Changing an antibody Fv against bacterial DinB

The surface that the binder covers on the damage-inducible protein DinB is made of two helical stretches, the loop between them, and a second loop from much later in the chain. It mixes hydrophobic side chains, exposed backbone and several charges. All structures and binding effects here, however plausible, are predictions rather than measurements.

Target: MTPSFDSWLAELDREAATTRRVLERVPGSRLGWKPHAKSMSLGQLGLHVATIPGAVARFLLKDGLDIDGVSLEQPAAQSASELLPAAVMRSIMLNHWYHHRGQLSVYLRLLEIPVPSIYGPSADENPFAS

Starting Fv: VH: QVQLQESGPGLVKPSETLSLTCTVSGGSVSGSDLSWIRQPPGKGLEWIGYIIKGGDTSYNPSLKSRVTISVDTAKNQFSLNLNSVTAADTAVYYCARTTYKIDDDGYYVPDDVVWGQGTPVTVSS VL: DIVMTQSPLSLPVTPGEPASMSCRSSQSLQFFFAKIPLDWYLQKPGQSPQLLIYLVSNRASGVSDRFSGSGSGTNFTLKISRVEAEDVGVYYCMQDLNNTVTFGPGTKVDIK

Structure prediction before any mutation:
């Protein structure tokens, strides 16, 4: 089943709110910190996580997304979603975003900063407790 | 109470290495940010560099090629080496230690910030 | 490098009256939703610097509520609601964005 334009917007809104809670905990004084010499810095990863929602929004509001020279057209609001654009949205944009947000939570843990609840409790935050 | 004390020579010849040690008492160098700052006579503060919790160093870009900061956990000390000094390196040198805590809202904030008394260093022939 | 400037460089004050000083960064210190790493230090005559304000507006432990900080982006302000003789010294702003620290040149506060 291909998700609708409105279902993509609803997911983007929910996940952006969650992503904001993670980004709020990033210390600006540690943006150059790396967990390993070959890893992204906290600042590079934070920037990546912070800018994906804008890229998703631009894709939903434009005619397409260019990936490796392949132009992908975004359908009009009332038209059926294209199968290829839906696969790009799911894999390249949304799942990719959640993957890096998961990495960011590990960076927070390594800096001994409390990790927010994202899809369930963390060691620091239990959404099922009062 | 945490106290920091700088030690080292007060006079260094040009082209030599300035070596200073900061001794921490009443607290640990482990788990802390450890900084060196200097103040030339009659002038403002200049950050030299720090080693953050976890061991990563960051240095003032204008000094980076000449500076090394290191930690000796067993002695509860951290040190500054500044190579190839000139008269422009004449200053009071401060060490500083910062710990952090998580506030009620989950933010990473300073908890304890302590500076040493400073040690004057003159670079002269 | 982020250059920090302060105004005024010299601030004569009268005890009991308010005082205000500013700090400006050459680029925004804001990283999306993160707290702004802008601090204020006081160096009293003959003493080491001491932290007054962290993350723009938070008073350090033991600091009088006469001190308040504010600002965003590139412009920051430190205010003293009622100056006391013990407030004499040089006030430095300091930024620590992206693991590279710079201090402002300082505002020297003296009694008129």
């Amino acid at each position: 089943m291909t998700p609708s334009f409105d279902s993509w917007l609803a997911e983007l809104d929910r996940e952006a709110a969650t992503t904001r809670r993670v980004l709020e905990r990033v210390p600006g004084s540690r943006l150059g910190w790396k967990p390993h010499a070959k890893s992204m810095s906290l600042g590079q990863l934070g920037l990546h996580v912070a800018t994906i929602p804008g890229a998703v929004a631009r894709f939903l509001l434009k005619d397409g997304l260019d990936i490796d020279g392949v132009s992908l057209e975004q359908p009009a609001a009332q038209s059926a979603s294209e199968l290829l654009p839906a696969a790009v949205m799911r894999s390249i944009m949304l799942n990719h975003w959640y993957h890096h947000r998961g990495q960011l939570s590990v960076y927070l843990r390594l800096l001994e900063i409390p990790v927010p609840s994202i899809y369930g409790p963390s060691a620091d935050e239990n959404p099922f407790a009062s | 109470q945490v106290q920091l004390q700088e030690s080292g020579p007060g006079l260094v010849k040009p082209s030599e290495t300035l070596s200073l040690t900061c001794t921490v008492s009443g607290g640990s160098v482990s788990g802390s940010d450890l900084s060196w700052i200097r103040q030339p006579p009659g002038k403002g503060l200049e950050w030299i560099g720090y080693i953050i919790k976890g061991g990563d160093t960051s240095y003032n870009p204008s000094l980076k090629s000449r500076v090394t900061i290191s930690v000796d956990t067993a002695k509860n000390q951290f040190s500054l080496n500044l190579n190839s000094v000139t008269a422009a390196d004449t200053a009071v040198y401060y060490c500083a230690r910062t710990t952090y805590k998580i506030d009620d809202d989950g933010y990473y904030v300073p908890d304890d910030v302590v500076w040493g008394q400073g040690t004057p260093v003159t670079v002269s022939s | 490098d982020i250059v920090m400037t302060q105004s005024p460089l010299s601030l004569p004050v009268t005890p009991g009256e308010p005082a205000s000083m500013s700090c400006r960064s050459s680029q925004s210190l804001q990283f999306f939703f993160a707290k702004i790493p802008l601090d204020w230090y006081l160096q009293k005559p003959g003493q080491s610097p001491q932290l007054l304000i962290y993350l723009v507006s938070n008073r350090a432990s033991g600091v009088s509520d006469r001190f308040s900080g504010s600002g965003s982006g590139t412009n920051f302000t430190l205010k003293i609601s009622r100056v006391e003789a013990e407030d004499v010294g040089v006030y430095y702003c300091m930024q620590d964005l992206n693991n590279t620290v710079t201090f402002g040149p300082g505002t020297k506060v003296d009694i008129k």

Numbering is sequential along each chain. At the outset, the light-chain CDR-L1 lies against the helices and CDR-L3 follows the target's G28 to G32 loop, while the heavy chain spans target E24, R30, W33 and E112 to P114. Each candidate is built on, and compared with, the parent sequence, meaning the best design so far.

1. Per the model, binding after D to R at heavy-chain position 56 and F to L at light-chain position 33 moves sharply downward. In the parent sequence, the aspartate grazes target W33 and K34, and the phenylalanine rests against target R20, L23 and E24. The candidate has no reliable placement. An arginine near target K34 could be repelled, but the two changes cannot be separated.

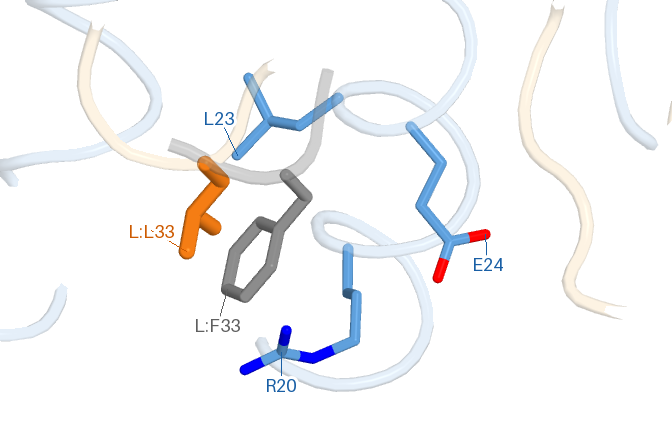
F to L at light-chain position 33, with the old side chain gray, the new one orange, and target R20, L23 and E24 blue. Here and below, any dashes link polar atoms that lie close in one sampled model; some don't hold up in repeat predictions, and the text doesn't count them.

2. The heavy chain is modified by D to R at position 56 and Y to I at position 108, and predicted affinity falls steeply. Again the complex cannot be placed with confidence. Sharing the arginine with candidate 1 makes it a suspect, though removing the CDR-H3 ring that lies against target I113 could also be costly.

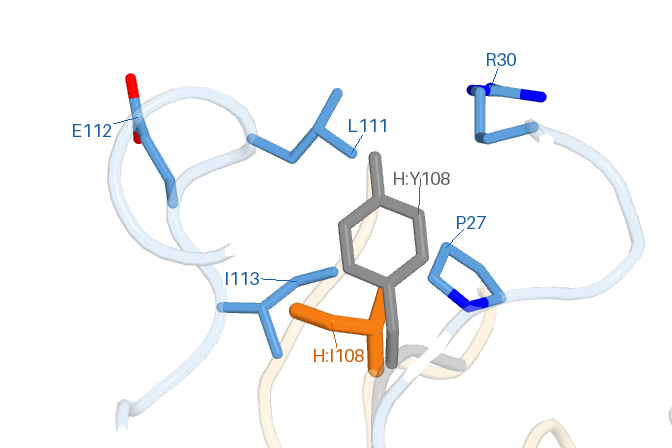
Y to I at heavy-chain position 108, laid onto the earlier design's pose, with target P27, R30 and L111 to I113.

3. F to M at light-chain position 32 sends predicted binding up. The ring lay on target L47 and A50; methionine keeps L47 and reaches T51, its flexible chain perhaps following the helix more easily. Elsewhere, heavy-chain I102 and G106 pick up target R25, heavy-chain K53 trades its salt bridge with target E112 for a backbone hydrogen bond, and light-chain F31 lets go of target V26 and G46. This becomes the parent sequence.

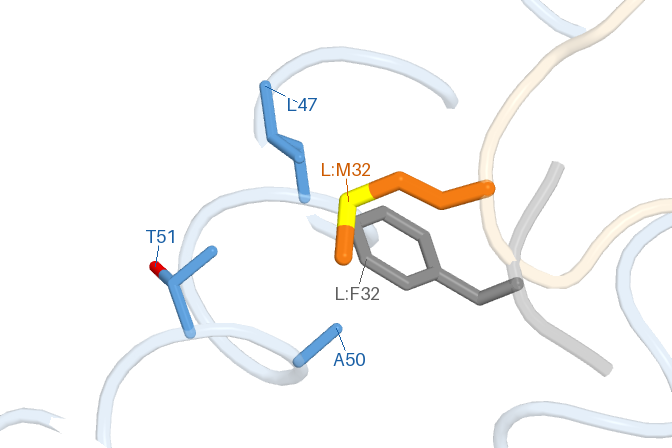
F to M at light-chain position 32, beside target L47, A50 and T51.

4. With M to L at light-chain position 32, modelled recognition of the target is poorer. Leucine meets target G46, L47 and A50, while the neighbouring light-chain F33 loses target V26 and G46 and gains R20. Both leucine and phenylalanine trail methionine, which suggests that an unbranched, adaptable chain matters here beyond hydrophobicity alone. Methionine stays.

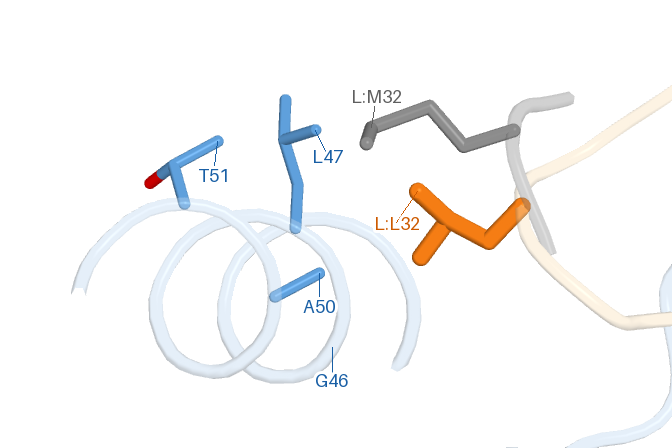
M to L at light-chain position 32, among target G46, L47, A50 and T51.

5. D to E at heavy-chain position 105, with F to I at light-chain position 33, seems not to matter for predicted binding. Either acid only brushes target E24. The phenylalanine, by now against target L23, V26, G46 and A50, gives way to an isoleucine on R20, L23 and E24, apparently an even exchange. Neither change is kept.

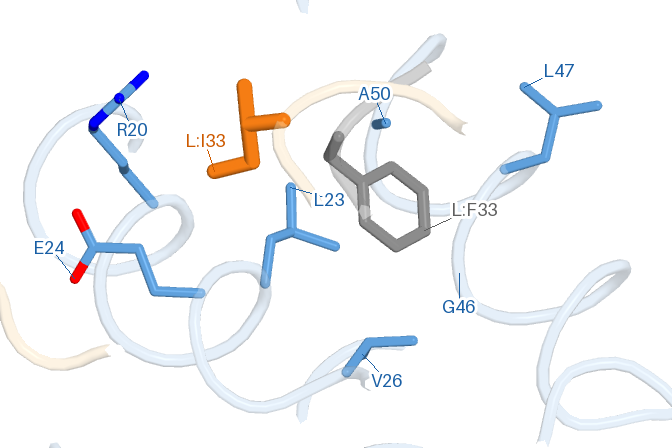
F to I at light-chain position 33, with target R20, L23, E24, V26, G46, L47 and A50.

6. The candidate with G to R at heavy-chain position 54 and Y to A at heavy-chain position 108 is predicted to be severely impaired, and its position on the target is uncertain. The tyrosine covered target R25, P27, I113 and P114, a patch that a methyl group cannot span. Arginine may also crowd the spot where glycine skirts target L110 and E112, so either change could be responsible.

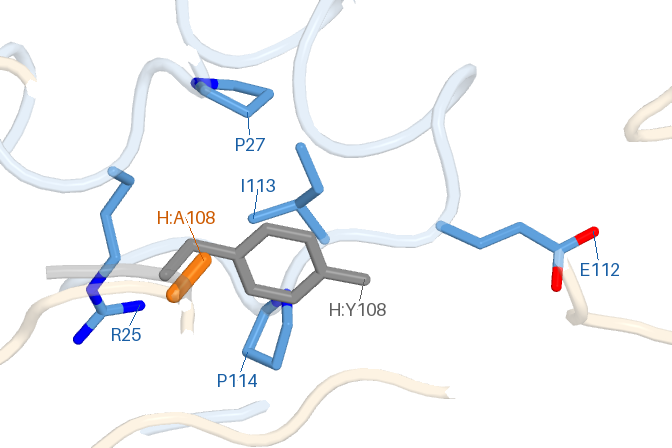
Y to A at heavy-chain position 108, near target R25, P27 and E112 to P114.

7. After Y to H at heavy-chain position 50 and L to I at light-chain position 97, computed binding moves neither up nor down. Histidine gives up the tyrosine's hydrogen bond to target R30, and isoleucine loosens the contact with target G28. Light-chain N99 gains a hydrogen bond to R30, which may compensate. The parent sequence stands.

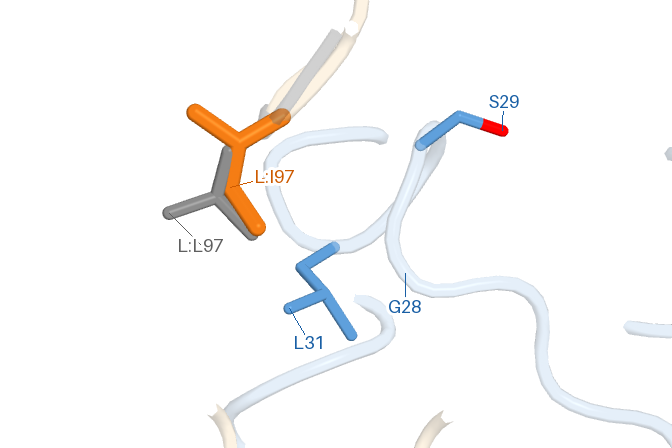
L to I at light-chain position 97, beside target G28, S29 and L31.

8. Through D to Y at heavy-chain position 56, the binder exchanges an acid for a ring, and its expected affinity holds steady. The aspartate now both touches and hydrogen-bonds to target W33; tyrosine keeps only the packing. Neither negative charge nor that bond appears essential, so any harm from the earlier arginine would more likely come from its own charge or shape. Aspartate remains.

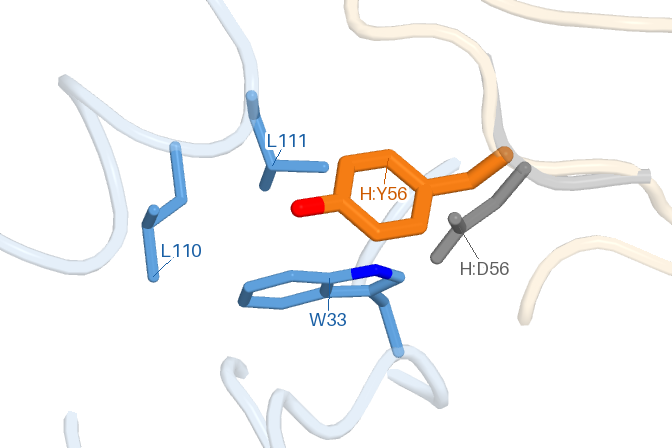
D to Y at heavy-chain position 56, with target W33, L110 and L111.

9. Y to W at heavy-chain position 100 and F to K at light-chain position 31 take predicted binding far down, leaving no trustworthy arrangement of the complex. The phenylalanine sat against target L31 and G43, a nonpolar site where a lysine charge would probably be poorly accommodated. The tyrosine scarcely reached target R30, but its bulkier replacement cannot be cleared of blame.

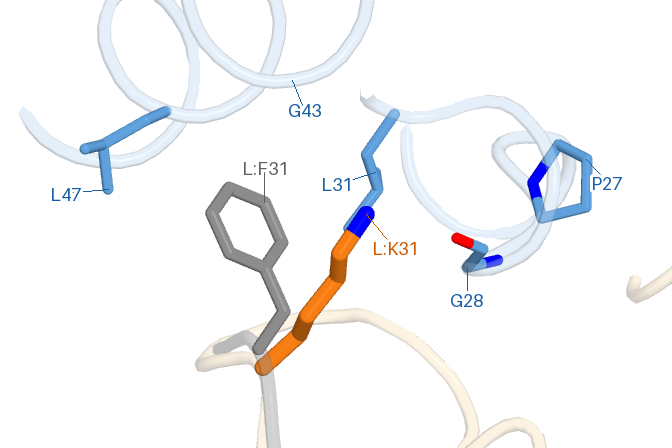
F to K at light-chain position 31, laid onto the earlier design's pose, with target P27, G28, L31, G43 and L47.

10. With P to T at position 37 and D to N at position 96, both in the light chain, modelled recognition about equals that of the parent sequence. Threonine keeps target G28 and adds S29, and residue 96 gains a backbone hydrogen bond with S29. Heavy-chain Y50 loses its bond to target R30, possibly offsetting the gains. The pair is set aside.

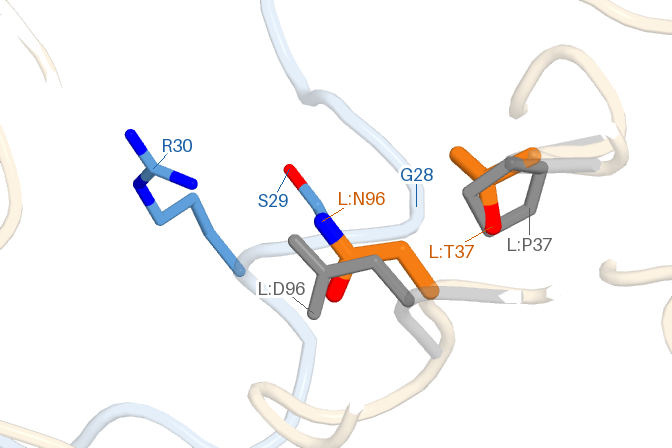
Light-chain D to N at position 96 and P to T at position 37, against target G28, S29 and R30.

11. F to I at light-chain position 33, taken alone, appears to make little difference to predicted binding. As in candidate 5, isoleucine keeps target L23 and swaps V26, G46 and A50 for R20 and E24. Light-chain M32 shifts from target T51 to G46, so losing T51 is unlikely by itself to explain candidate 4. A ring seems optional at position 33, and the parent sequence is retained.

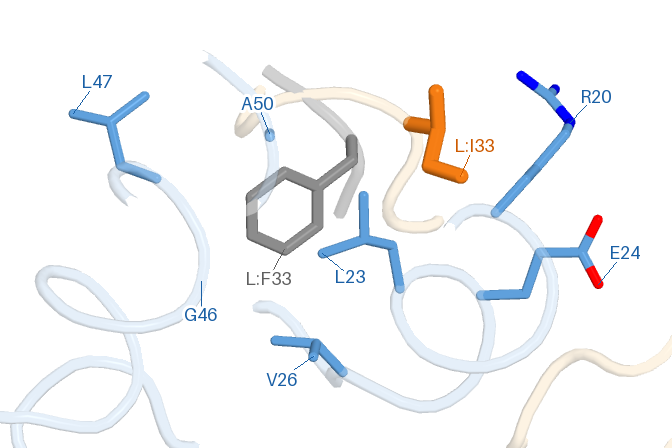
F to I at light-chain position 33, shown with target R20, L23, E24, V26, G46, L47 and A50.

12. With D to R at heavy-chain position 33, computed binding is badly impaired. This CDR-H1 aspartate forms a salt bridge with target R30, and without it no convincing complex emerges. As a lone change it is easy to interpret: an attractive pair is probably replaced by two long, mutually repelling cations.

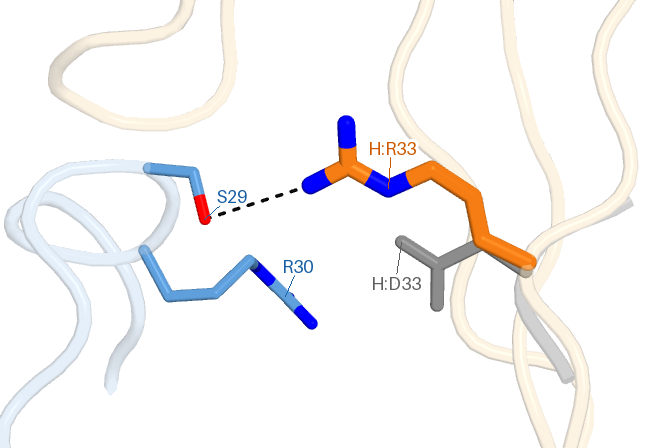
D to R at heavy-chain position 33, next to target S29 and R30.

13. In the model, P to T at light-chain position 37 leaves binding about level with the parent sequence. Both residues lie against target G28, so this contact apparently does not need the proline ring. The change is not carried forward.

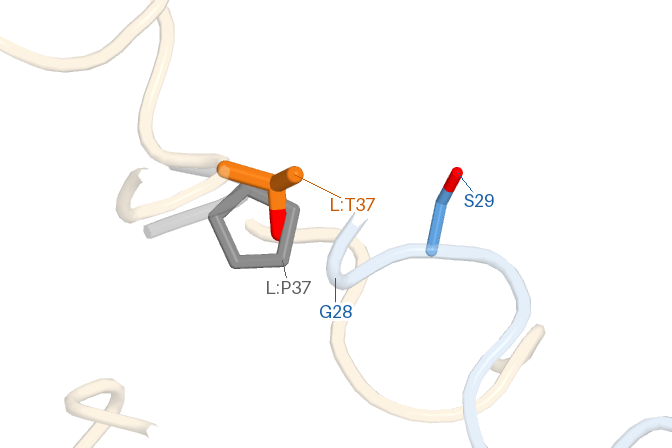
P to T at light-chain position 37, beside target G28 and S29.

14. The light chain takes F to W at position 31 and N to K at position 98, and predicted affinity stays about the same. Tryptophan keeps target L31 and G43 and extends to V26, G46 and L47. Lysine preserves the backbone pairing with target G28 and touches L31, but drops the hydrogen bond to G32. The site evidently has room for a larger ring, though the pair brings no net gain and is left behind.

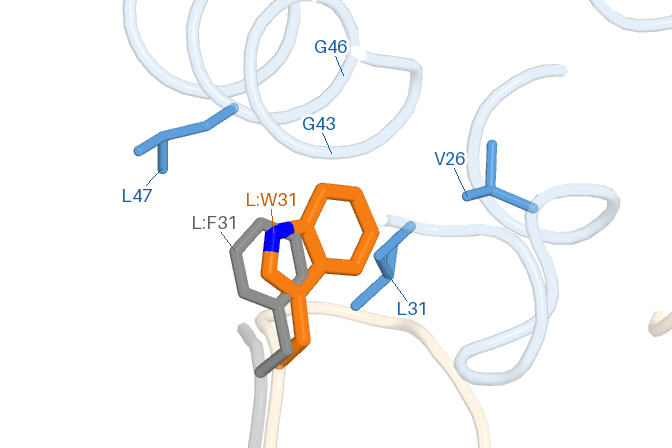
F to W at light-chain position 31, among target V26, L31, G43, G46 and L47.

15. D to V at light-chain position 96, with N to Y at light-chain position 98, leaves expected binding flat. Valine adds a backbone hydrogen bond with target S29, while light-chain N99 loses one. Tyrosine lies over target L31 and G32, its backbone bonding to G28, R30 and L31. Reliance on main-chain atoms may explain why this part of CDR-L3 accepts such different side chains. The parent sequence is unchanged.

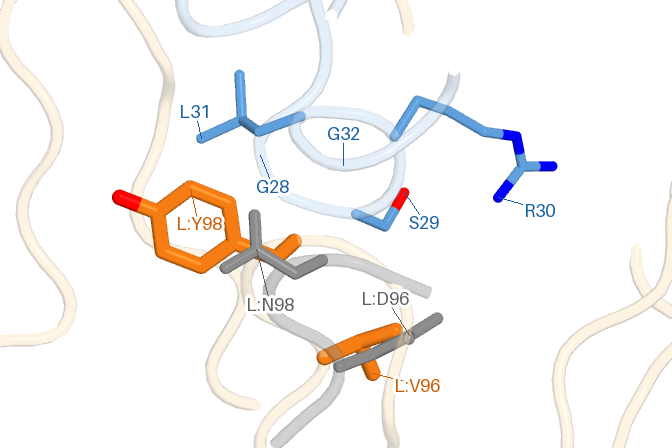
Light-chain N to Y at position 98 and D to V at position 96, along target G28 to G32.

16. With K to P at position 53 and Y to F at position 107, both in the heavy chain, modelled recognition improves. Proline still rests on target E112, and although the lysine's hydrogen bond is gone, the backbone of heavy-chain G54 makes a new one to that residue. Phenylalanine meets target E24 just as tyrosine did. Proline may steady CDR-H2, but neither change is tested alone. Both enter the parent sequence.

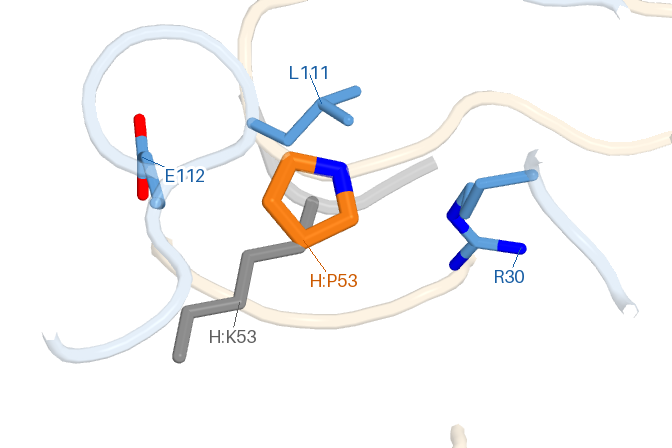
K to P at heavy-chain position 53, with target R30, L111 and E112.

17. Y to W at heavy-chain position 108, with F to I at light-chain position 33, seems to help predicted binding. Tryptophan keeps target P27 and I113, leaves R25 and P114, and reaches R30, where an indole could favorably contact the arginine. Isoleucine extends the phenylalanine's remaining contact, target L23, to R20 and E24, and heavy-chain Y50 bonds to the backbone of target S29. Isoleucine was neutral earlier, which points toward tryptophan, but that was in a different parent sequence. Both are kept.

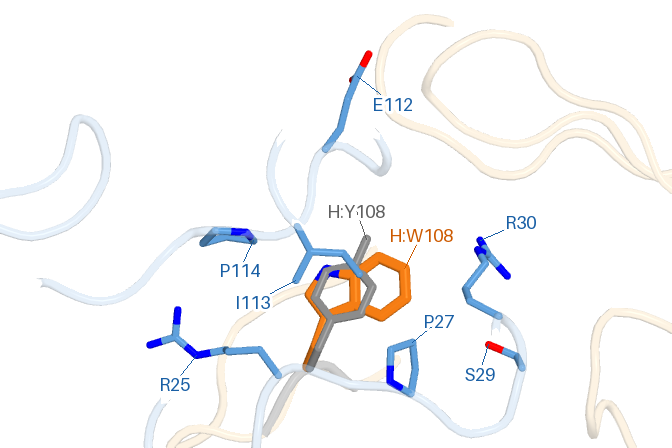
Y to W at heavy-chain position 108, with target R25, P27, S29, R30 and E112 to P114.

Candidate 17 is the best overall, with a confidently modelled interface and far better predicted binding than the start. It carries heavy-chain P53, F107 and W108 and light-chain M32 and I33.

Final Fv: VH: QVQLQESGPGLVKPSETLSLTCTVSGGSVSGSDLSWIRQPPGKGLEWIGYIIPGGDTSYNPSLKSRVTISVDTAKNQFSLNLNSVTAADTAVYYCARTTYKIDDDGFWVPDDVVWGQGTPVTVSS VL: DIVMTQSPLSLPVTPGEPASMSCRSSQSLQFMIAKIPLDWYLQKPGQSPQLLIYLVSNRASGVSDRFSGSGSGTNFTLKISRVEAEDVGVYYCMQDLNNTVTFGPGTKVDIK

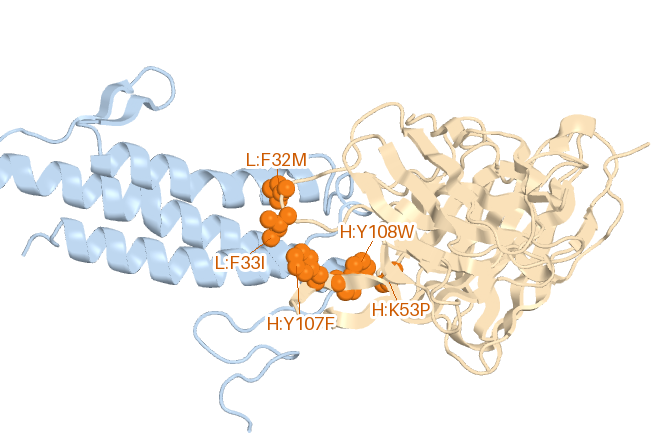
The whole final complex, with the target pale blue, the binder pale orange, and side chains that differ from the start as orange spheres.

Against this target, the predictions favor a binder that surrounds R30, with an aspartate at heavy-chain position 33 for the salt bridge and a large aromatic at heavy-chain position 108 that also covers target P27 and I113. On the helices they favor a nonpolar CDR-L1: an aromatic at position 31, flexible methionine at 32, and isoleucine or phenylalanine at 33. Heavy-chain P53 and F107, against target E112 and E24, are favored as a pair. CDR-L3 should keep its backbone bonds along target G28 to G32, with some freedom in the side chains at positions 96 to 98.

The clearest things to avoid are arginine at heavy-chain position 33 and, less severely, leucine at light-chain position 32. Arginine at heavy-chain 54 or 56, a small or aliphatic residue at heavy-chain 108, tryptophan at heavy-chain 100, and lysine at 31 or leucine at 33 in the light chain also warrant caution, though each fared badly only alongside another change.